Student: The target is the polysaccharide deacetylase from Firehammervirus: MSEIIMIHEVNDKVLKAVESLDPDSIITFDDGLYTQFHYRSHFALFKRVIFFVNPSIICESSEKQSKEYIQCYNAHKKAFKGCFENYMTLDQIQQISRENMYNFEIGSHSYNHKYFKDSKSLIKDIQDSLDFFENHNIPIKSFCFPYNQDSRKPHFIQAVKLKFKDLDIFGNNRVPIESKF

The starting nanobody, numbered sequentially along its chain, is: EVQLVESGGGVVQPGGSLRLSCAASGFTISDYAMYWYRQAAGIERELIAAIRSTGIIAYVDSVKGRFTISRDNSENTMYLQMNSLRAEDTGLYYCARRNNFKDLSQLSDNVISWGQGTLVTVSS

Predicted complex (target, then binder):
């Protein structure tokens, strides 16, 4: 039976855990961290691999990108202060979107990585992300709730499904990779 | 010292077969995830097959049904049996081992140890 796996930063423990996963598993990455791009080849043999990214925290250029390991929480703190050095660049995201032989795809993590107070603001932010990806020729088939917000506001799931009928919806329906350590 | 030596490459006609070998030394092959990669001219290496330490095997879609990865633990050797070869399979074939690393402050290419490669040419 396939599972849906949630991963943030990629480190040695994650890479070891991947060795025991069923290849029919769906791999999902949140936030668009650079370690996901760097180690992406280790995930190439799964049924479906989705990189959920937020346009607002895409790293501006390869010259500004940090290639140091960082935990997701610390990368987010830097992003809140306007430093996106630990995230993928647009070129890297576009490269992933073209690697169909590995079953890789890009998904929307909304435009801004926010905790949304109502479904209207969430839906607008999702639409902004879809417009961004369309403008850059990145196909999107899926959306994942930032902060797994669907766990605390499950009525948002129906609102998103009604507005975006062709999107696969992800969030709290995933198993953290840490549970496989 | 970890060493991986590929062999068995050559020139073959479309539809033909080749068997690649990856002789490993300096470690026990069954303790590690082992990979086959290939590299066509002008592009990055692509992963095509894996056999994990658990014995779980996986392939990219483009080689499923044509290629078979295996290992012989008594010979400390991994194999790639390639059948129904196509022109698009031409390239330099590498075996690889995933390294363990413990320093989370480093993002480096030494995550994987590589062999030198063996050339496969599929031409009529």
């Amino acid at each position: 039976m396939s599972e849906i796996i949630m991963i943030h930063e990629v480190n040695d423990k994650v890479l070891k855990a991947v060795e025991s996963l069923d290849p029919d598993s769906i791999i999902t990455f949140d936030d668009g961290l650079y370690t996901q791009f760097h180690y992406r080849s280790h995930f190439a043999l799964f049924k479906r691999v989705i990189f959920f990214v937020n346009p607002s925290i895409i790293c501006e250029s390869s010259e500004k990108q940090s290639k140091e390991y960082i935990q997701c929480y610390n990368a987010h703190k830097k992003a809140f202060k306007g430093c996106f050095e630990n995230y993928m660049t647009l070129d890297q995201i576009q490269q992933i979107s073209r690697e169909n032989m590995y079953n890789f795809e890009i998904g929307s993590h909304s435009y801004n990585h926010k905790y949304f107070k109502d479904s209207k603001s969430l839906i607008k932010d999702i639409q902004d992300s879809l417009d961004f990806f369309e403008n850059h020729n990145i196909p999107i088939k899926s959306f994942c709730f930032p902060y797994n917000q669907d766990s605390r506001k499950p009525h948002f799931i129906q609102a998103v499904k009604l507005k975006f009928k062709d999107l696969d919806i992800f969030g709290n329906n995933r198993v953290p990779i840490e549970s496989k350590f | 010292e970890v060493q991986l030596v590929e062999s068995g490459g050559g020139v073959v006609q479309p539809g033909g077969s080749l068997r690649l070998s990856c002789a490993a030394s300096g470690f026990t092959i069954s303790d590690y995830a082992m990979y086959w990669y290939r590299q066509a001219a002008g592009i990055e290496r692509e992963l095509i097959a894996a056999i994990r330490s658990t014995g779980i095997i996986a392939y990219v879609d483009s080689v499923k049904g044509r290629f078979t990865i295996s290992r012989d633990n008594s010979e400390n050797t991994m194999y790639l049996q390639m059948n129904s070869l196509r022109a698009e399979d031409t390239g330099l074939y590498y075996c690889a081992r995933r390294n363990n690393f413990k320093d989370l402050s480093q993002l480096s290419d030494n995550v994987i140890s590589w062999g030198q490669g063996t050339l496969v040419t599929v031409s009529s």

Tutor: All structures and outcomes here are computed predictions, not measurements.

Student: Round 1 puts S53H+Y59M into the binder. What happens?

Tutor: It ranks about the same, so the start remains the running best. H53 keeps serine's hydrogen bond to target E19 and adds packing there, while M59, like the tyrosine, only grazes target L45.

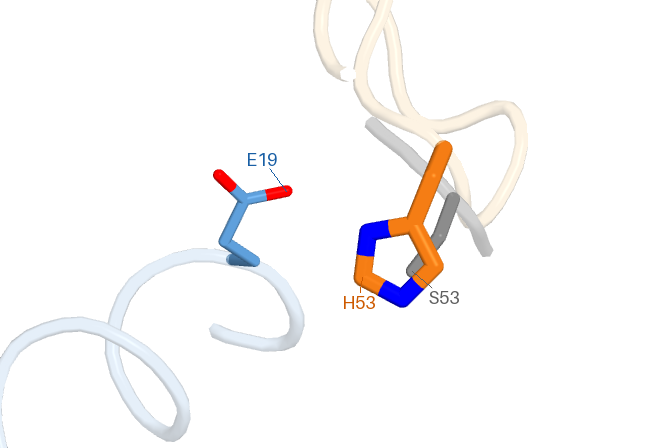
S53H beside target E19, with the old side chain gray, the new one orange and the target blue. Here and below, any dashes link polar atoms that lie close in one sampled model; the description keeps to bonds found in a majority of the models.

Student: And A33Y+V111Y in round 2?

Tutor: That pair ranks worse. A33 in CDR1 rested against target E19, and V111 in CDR3 against target Y39. Tyrosine may crowd either site, but the variant has no reliable placement to inspect.

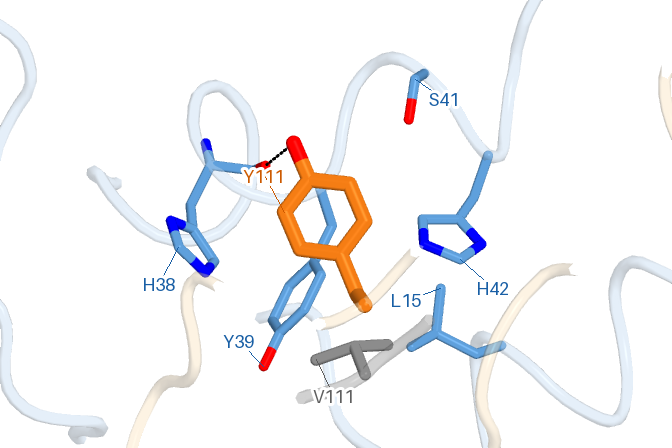
V111Y near target H38, Y39 and H42.

Student: What about R98Y+N100E+F101P in round 3?

Tutor: Predicted binding is essentially unchanged, and none is kept. Y98 trades arginine's salt bridges with target D12 and E19 for a hydrogen bond to target S41. P101 retains target D12 and L15 but loses Y39, and E100 makes no lasting contact. New hydrogen bonds from binder S108 to target Y39 may offset the losses.

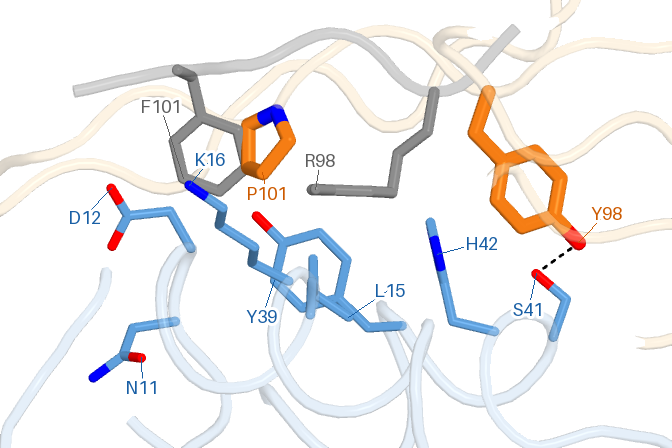
R98Y+F101P among target D12, L15, Y39, S41 and H42.

Student: Round 4 tries F101Y+Q106Y.

Tutor: It ranks better and becomes the running best. Y106 lies against target E68 and Y69, where glutamine had no stable partner. The binder shifts: position 101 leaves target D12, L15 and Y39 for K16, and binder R52 takes over from R98 in the salt bridge to target E19. The added aromatic surface may help, though neither substitution is tested alone.

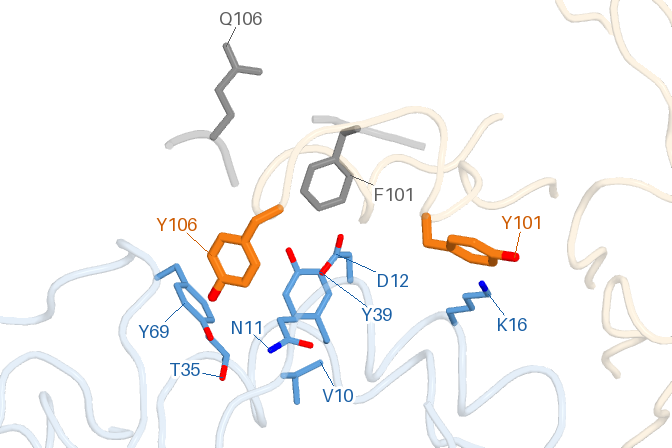
F101Y+Q106Y near target K16, Y39 and Y69, with the old binder overlaid on the new pose.

Student: How does A58W+L107E fare in round 5?

Tutor: It is predicted to destabilize the complex greatly, leaving no dependable pose. A58 fitted against target P23 and L45, where tryptophan may be too large. L107 lightly touched a patch including target E68, which could repel glutamate.

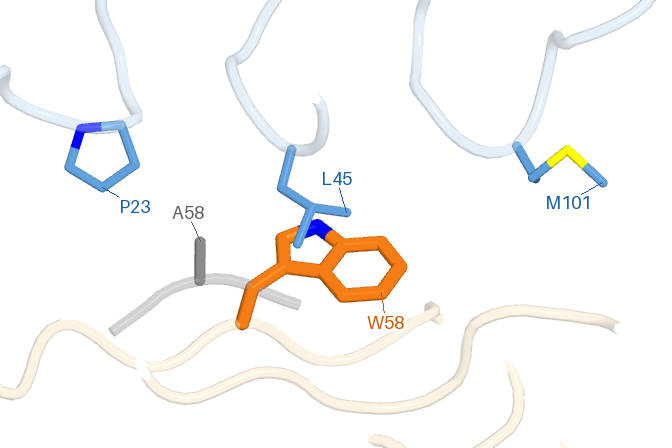
A58W beside target P23, L45 and M101.

Student: Round 6 brings R52Q+T54Q+Y101L.

Tutor: This ranks far worse. R52 formed a salt bridge with target E19, T54 hydrogen-bonded to that residue's backbone, and Y101 met target K16. Glutamine may be too long to replace threonine there, but the new contacts are uncertain.

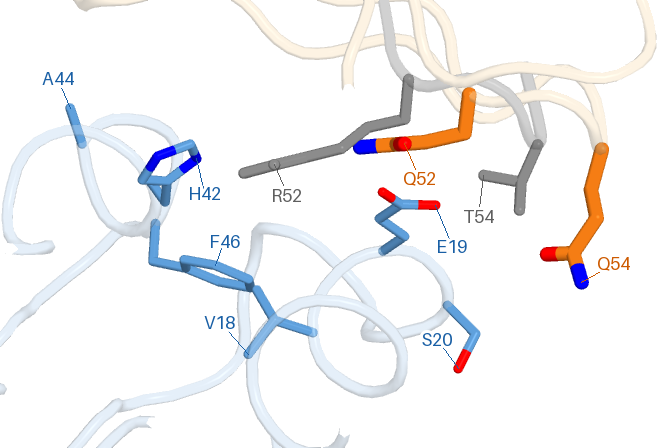
R52Q+T54Q near target E19, S20 and H42.

Student: What does R52S+I56V do in round 7?

Tutor: The variant is predicted to bind much more weakly. Both side chains shorten, plausibly withdrawing position 52 from target E19 and position 56 from target S20 and P23. No trustworthy structure confirms this.

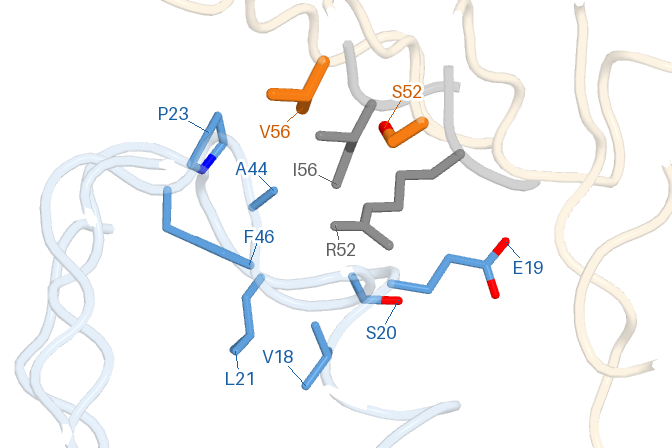
R52S+I56V near target E19, S20 and P23.

Student: And round 8, I56L+Y101E+Y106F?

Tutor: It ranks far worse, with its placement unresolved. The substitutions alter the branching against target S20 and P23, put an acid by target K16, and remove a hydroxyl near target E68 and Y69. Nearby target D12 and E19 might disfavor that acid.

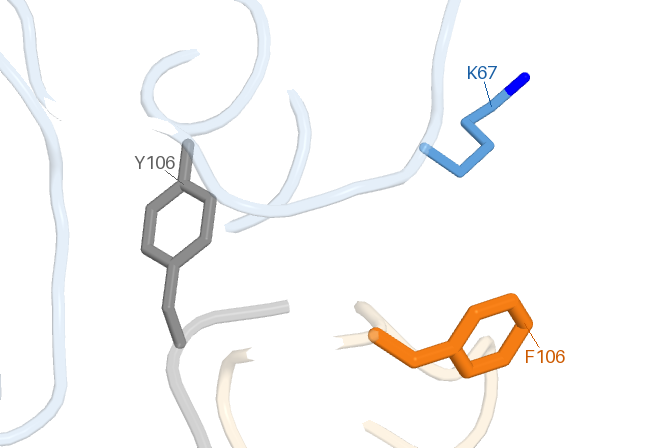
Y106F with target K67, the old binder overlaid on the new pose.

Student: Round 9 is S53K+Y59W.

Tutor: Together they are predicted to impair binding severely. S53 hydrogen-bonded to target E19, and Y59 brushed target L45. Lysine would seem to suit a glutamate, so the old contacts don't explain the drop, and the new ones are unknown.

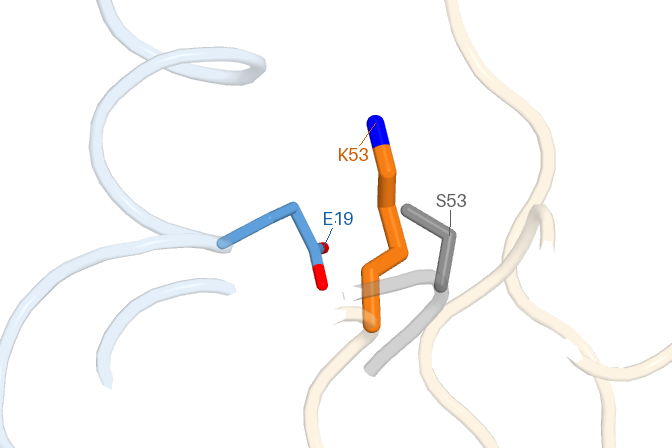
S53K beside target E19.

Student: What comes of R52N+R98T in round 10?

Tutor: Predicted binding is far worse, and no convincing pose emerges. R52 reached target E19 and the H42 backbone, while R98 engaged target S41 and H42. Losing both long, positive side chains probably leaves this partly acidic surface poorly covered.

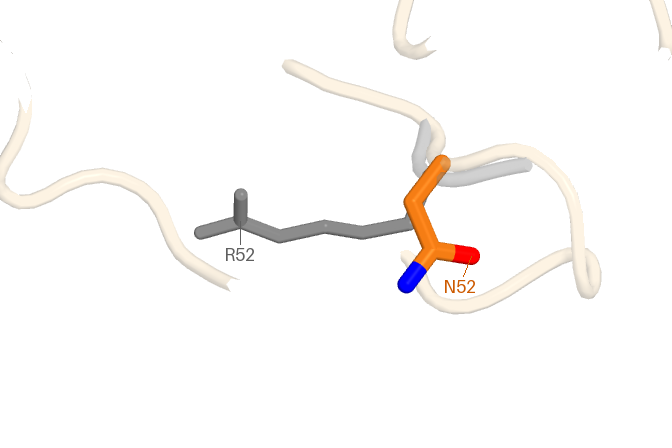
R52N, with the old binder overlaid on the new pose and no target residue close enough to draw.

Student: Round 11 tries R52Y+V111G.

Tutor: It is predicted to bind much more tightly and becomes the running best. Y52 still lies against target E19, though the salt bridge and the hydrogen bond to target H42 are gone. G111 skims target H42, where valine had no persistent contact. Binder E46 also gains target M101, and binder T54 gains target S20. Position 52 apparently needs no charge, although glycine may share the credit.

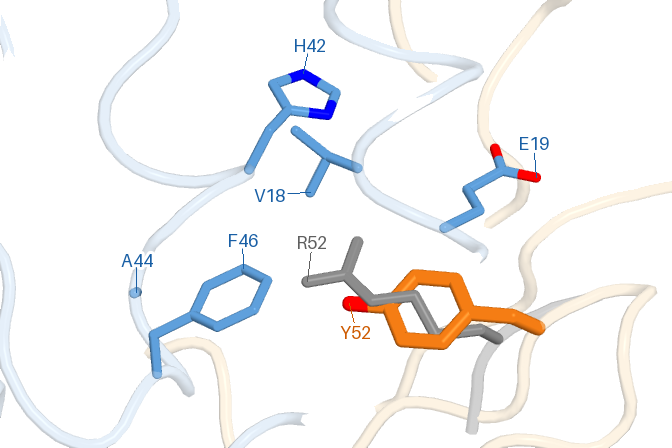
R52Y near target V18, E19 and H42.

Student: And Y52D+R98S in round 12?

Tutor: That ranks far worse. In the running best, Y52 covers target E19 and R98 again forms salt bridges with target D12 and E19. Adding an acid while removing that arginine plausibly causes repulsion, though the resulting pose is unreliable.

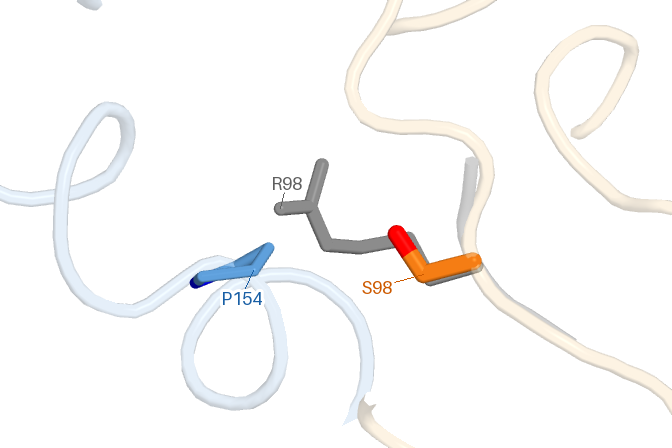
R98S with target P154, the old binder overlaid on the new pose.

Student: How about A33D+I56L in round 13?

Tutor: These are predicted to destabilize the complex strongly, and the binder finds no clear position. A33 touched target E19, so aspartate could bring like charges together. Leucine may also fit target S20 and P23 less well.

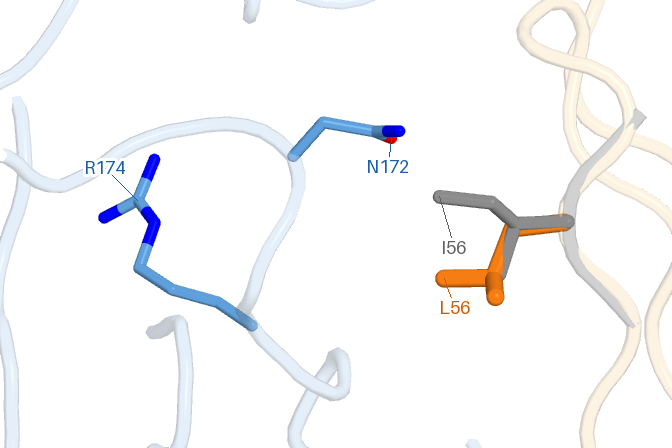
I56L with target N172 and R174, the old binder overlaid on the new pose.

Student: Round 14 brings A50F+N100H.

Tutor: It ranks far worse. A50 only just reached target L45, as N100 did target D12. A light contact may not mean room for a ring, but the modelled complex is too uncertain to tell.

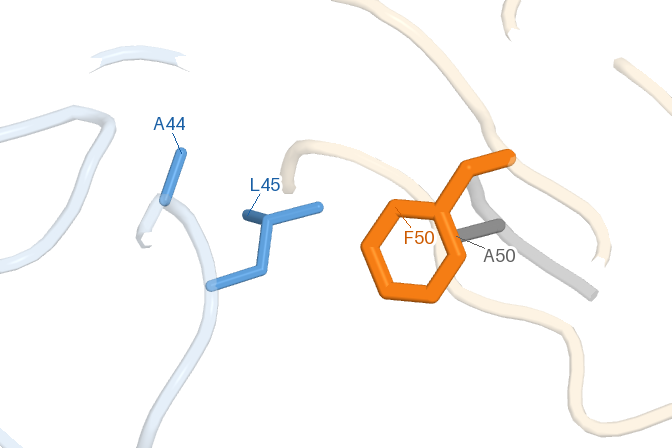
A50F beside target A44 and L45.

Student: What happens with S53H+I56L+A58P in round 15?

Tutor: It is predicted to bind worse, so the running best stands. H53 grazes target E19 as serine did, and P58 keeps alanine's contacts with target P23 and L45. L56 holds target S20 but loses P23, a possible cost despite new polar contacts from the framework.

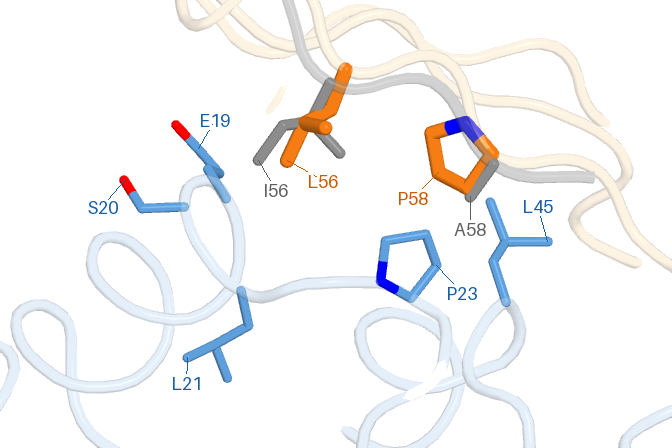
I56L+A58P near target S20, P23 and L45.

Student: And Y101F+N110D+G111L in round 16?

Tutor: This is predicted to improve binding and is kept. F101 settles against target D12 and L15, where tyrosine had only brushed D12. L111 covers target Y39 and H42, which glycine could not, and D110, like asparagine, has no regular partner. Better nonpolar packing is the likely reason, though no substitution is isolated.

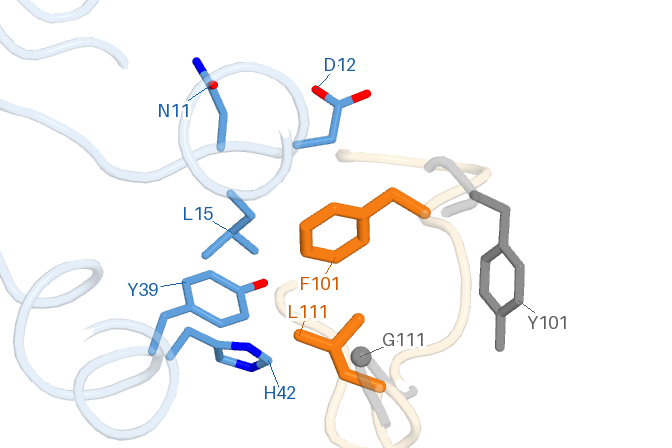
Y101F+G111L among target D12, L15, Y39 and H42.

Student: Which design is best overall?

Tutor: That one, which ranks far better than the start. It carries R52Y+Q106Y+N110D+V111L, with position 101 back to phenylalanine: EVQLVESGGGVVQPGGSLRLSCAASGFTISDYAMYWYRQAAGIERELIAAIYSTGIIAYVDSVKGRFTISRDNSENTMYLQMNSLRAEDTGLYYCARRNNFKDLSYLSDDLISWGQGTLVTVSS

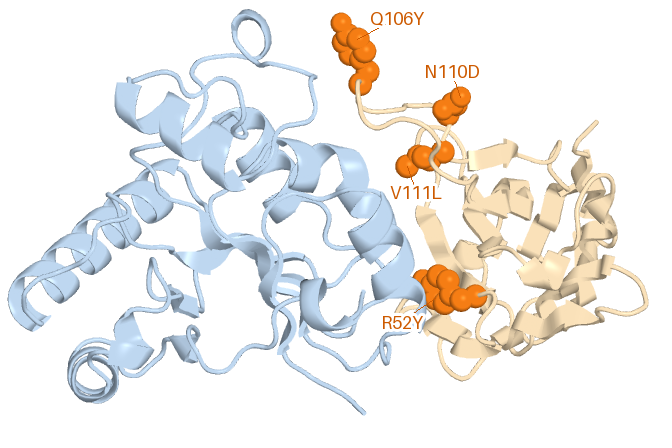
The final complex, target pale blue and binder pale orange, with side chains that differ from the start as orange spheres.

Student: So what does this target want from a binder?

Tutor: The predictions favor surrounding target E19 with a large side chain at binder position 52, especially tyrosine, a hydrogen bond from T54 and a salt bridge from R98, although one variant tolerates Y98. They favor binder I56 and a compact residue at 58 against target P23, and framework L47 against target L45 and Y102. In CDR3, hydrophobic side chains suit the site: F101 on target L15, L107 among target Y34, Y39 and Y69, and L111 on target Y39 and H42.

They disfavor shorter polar residues at binder position 52, acids at 33, 101 or 107, leucine or valine at 56, and large rings at 33, 50 or 58. Each of these comes with other substitutions, so the individual preferences remain inferences.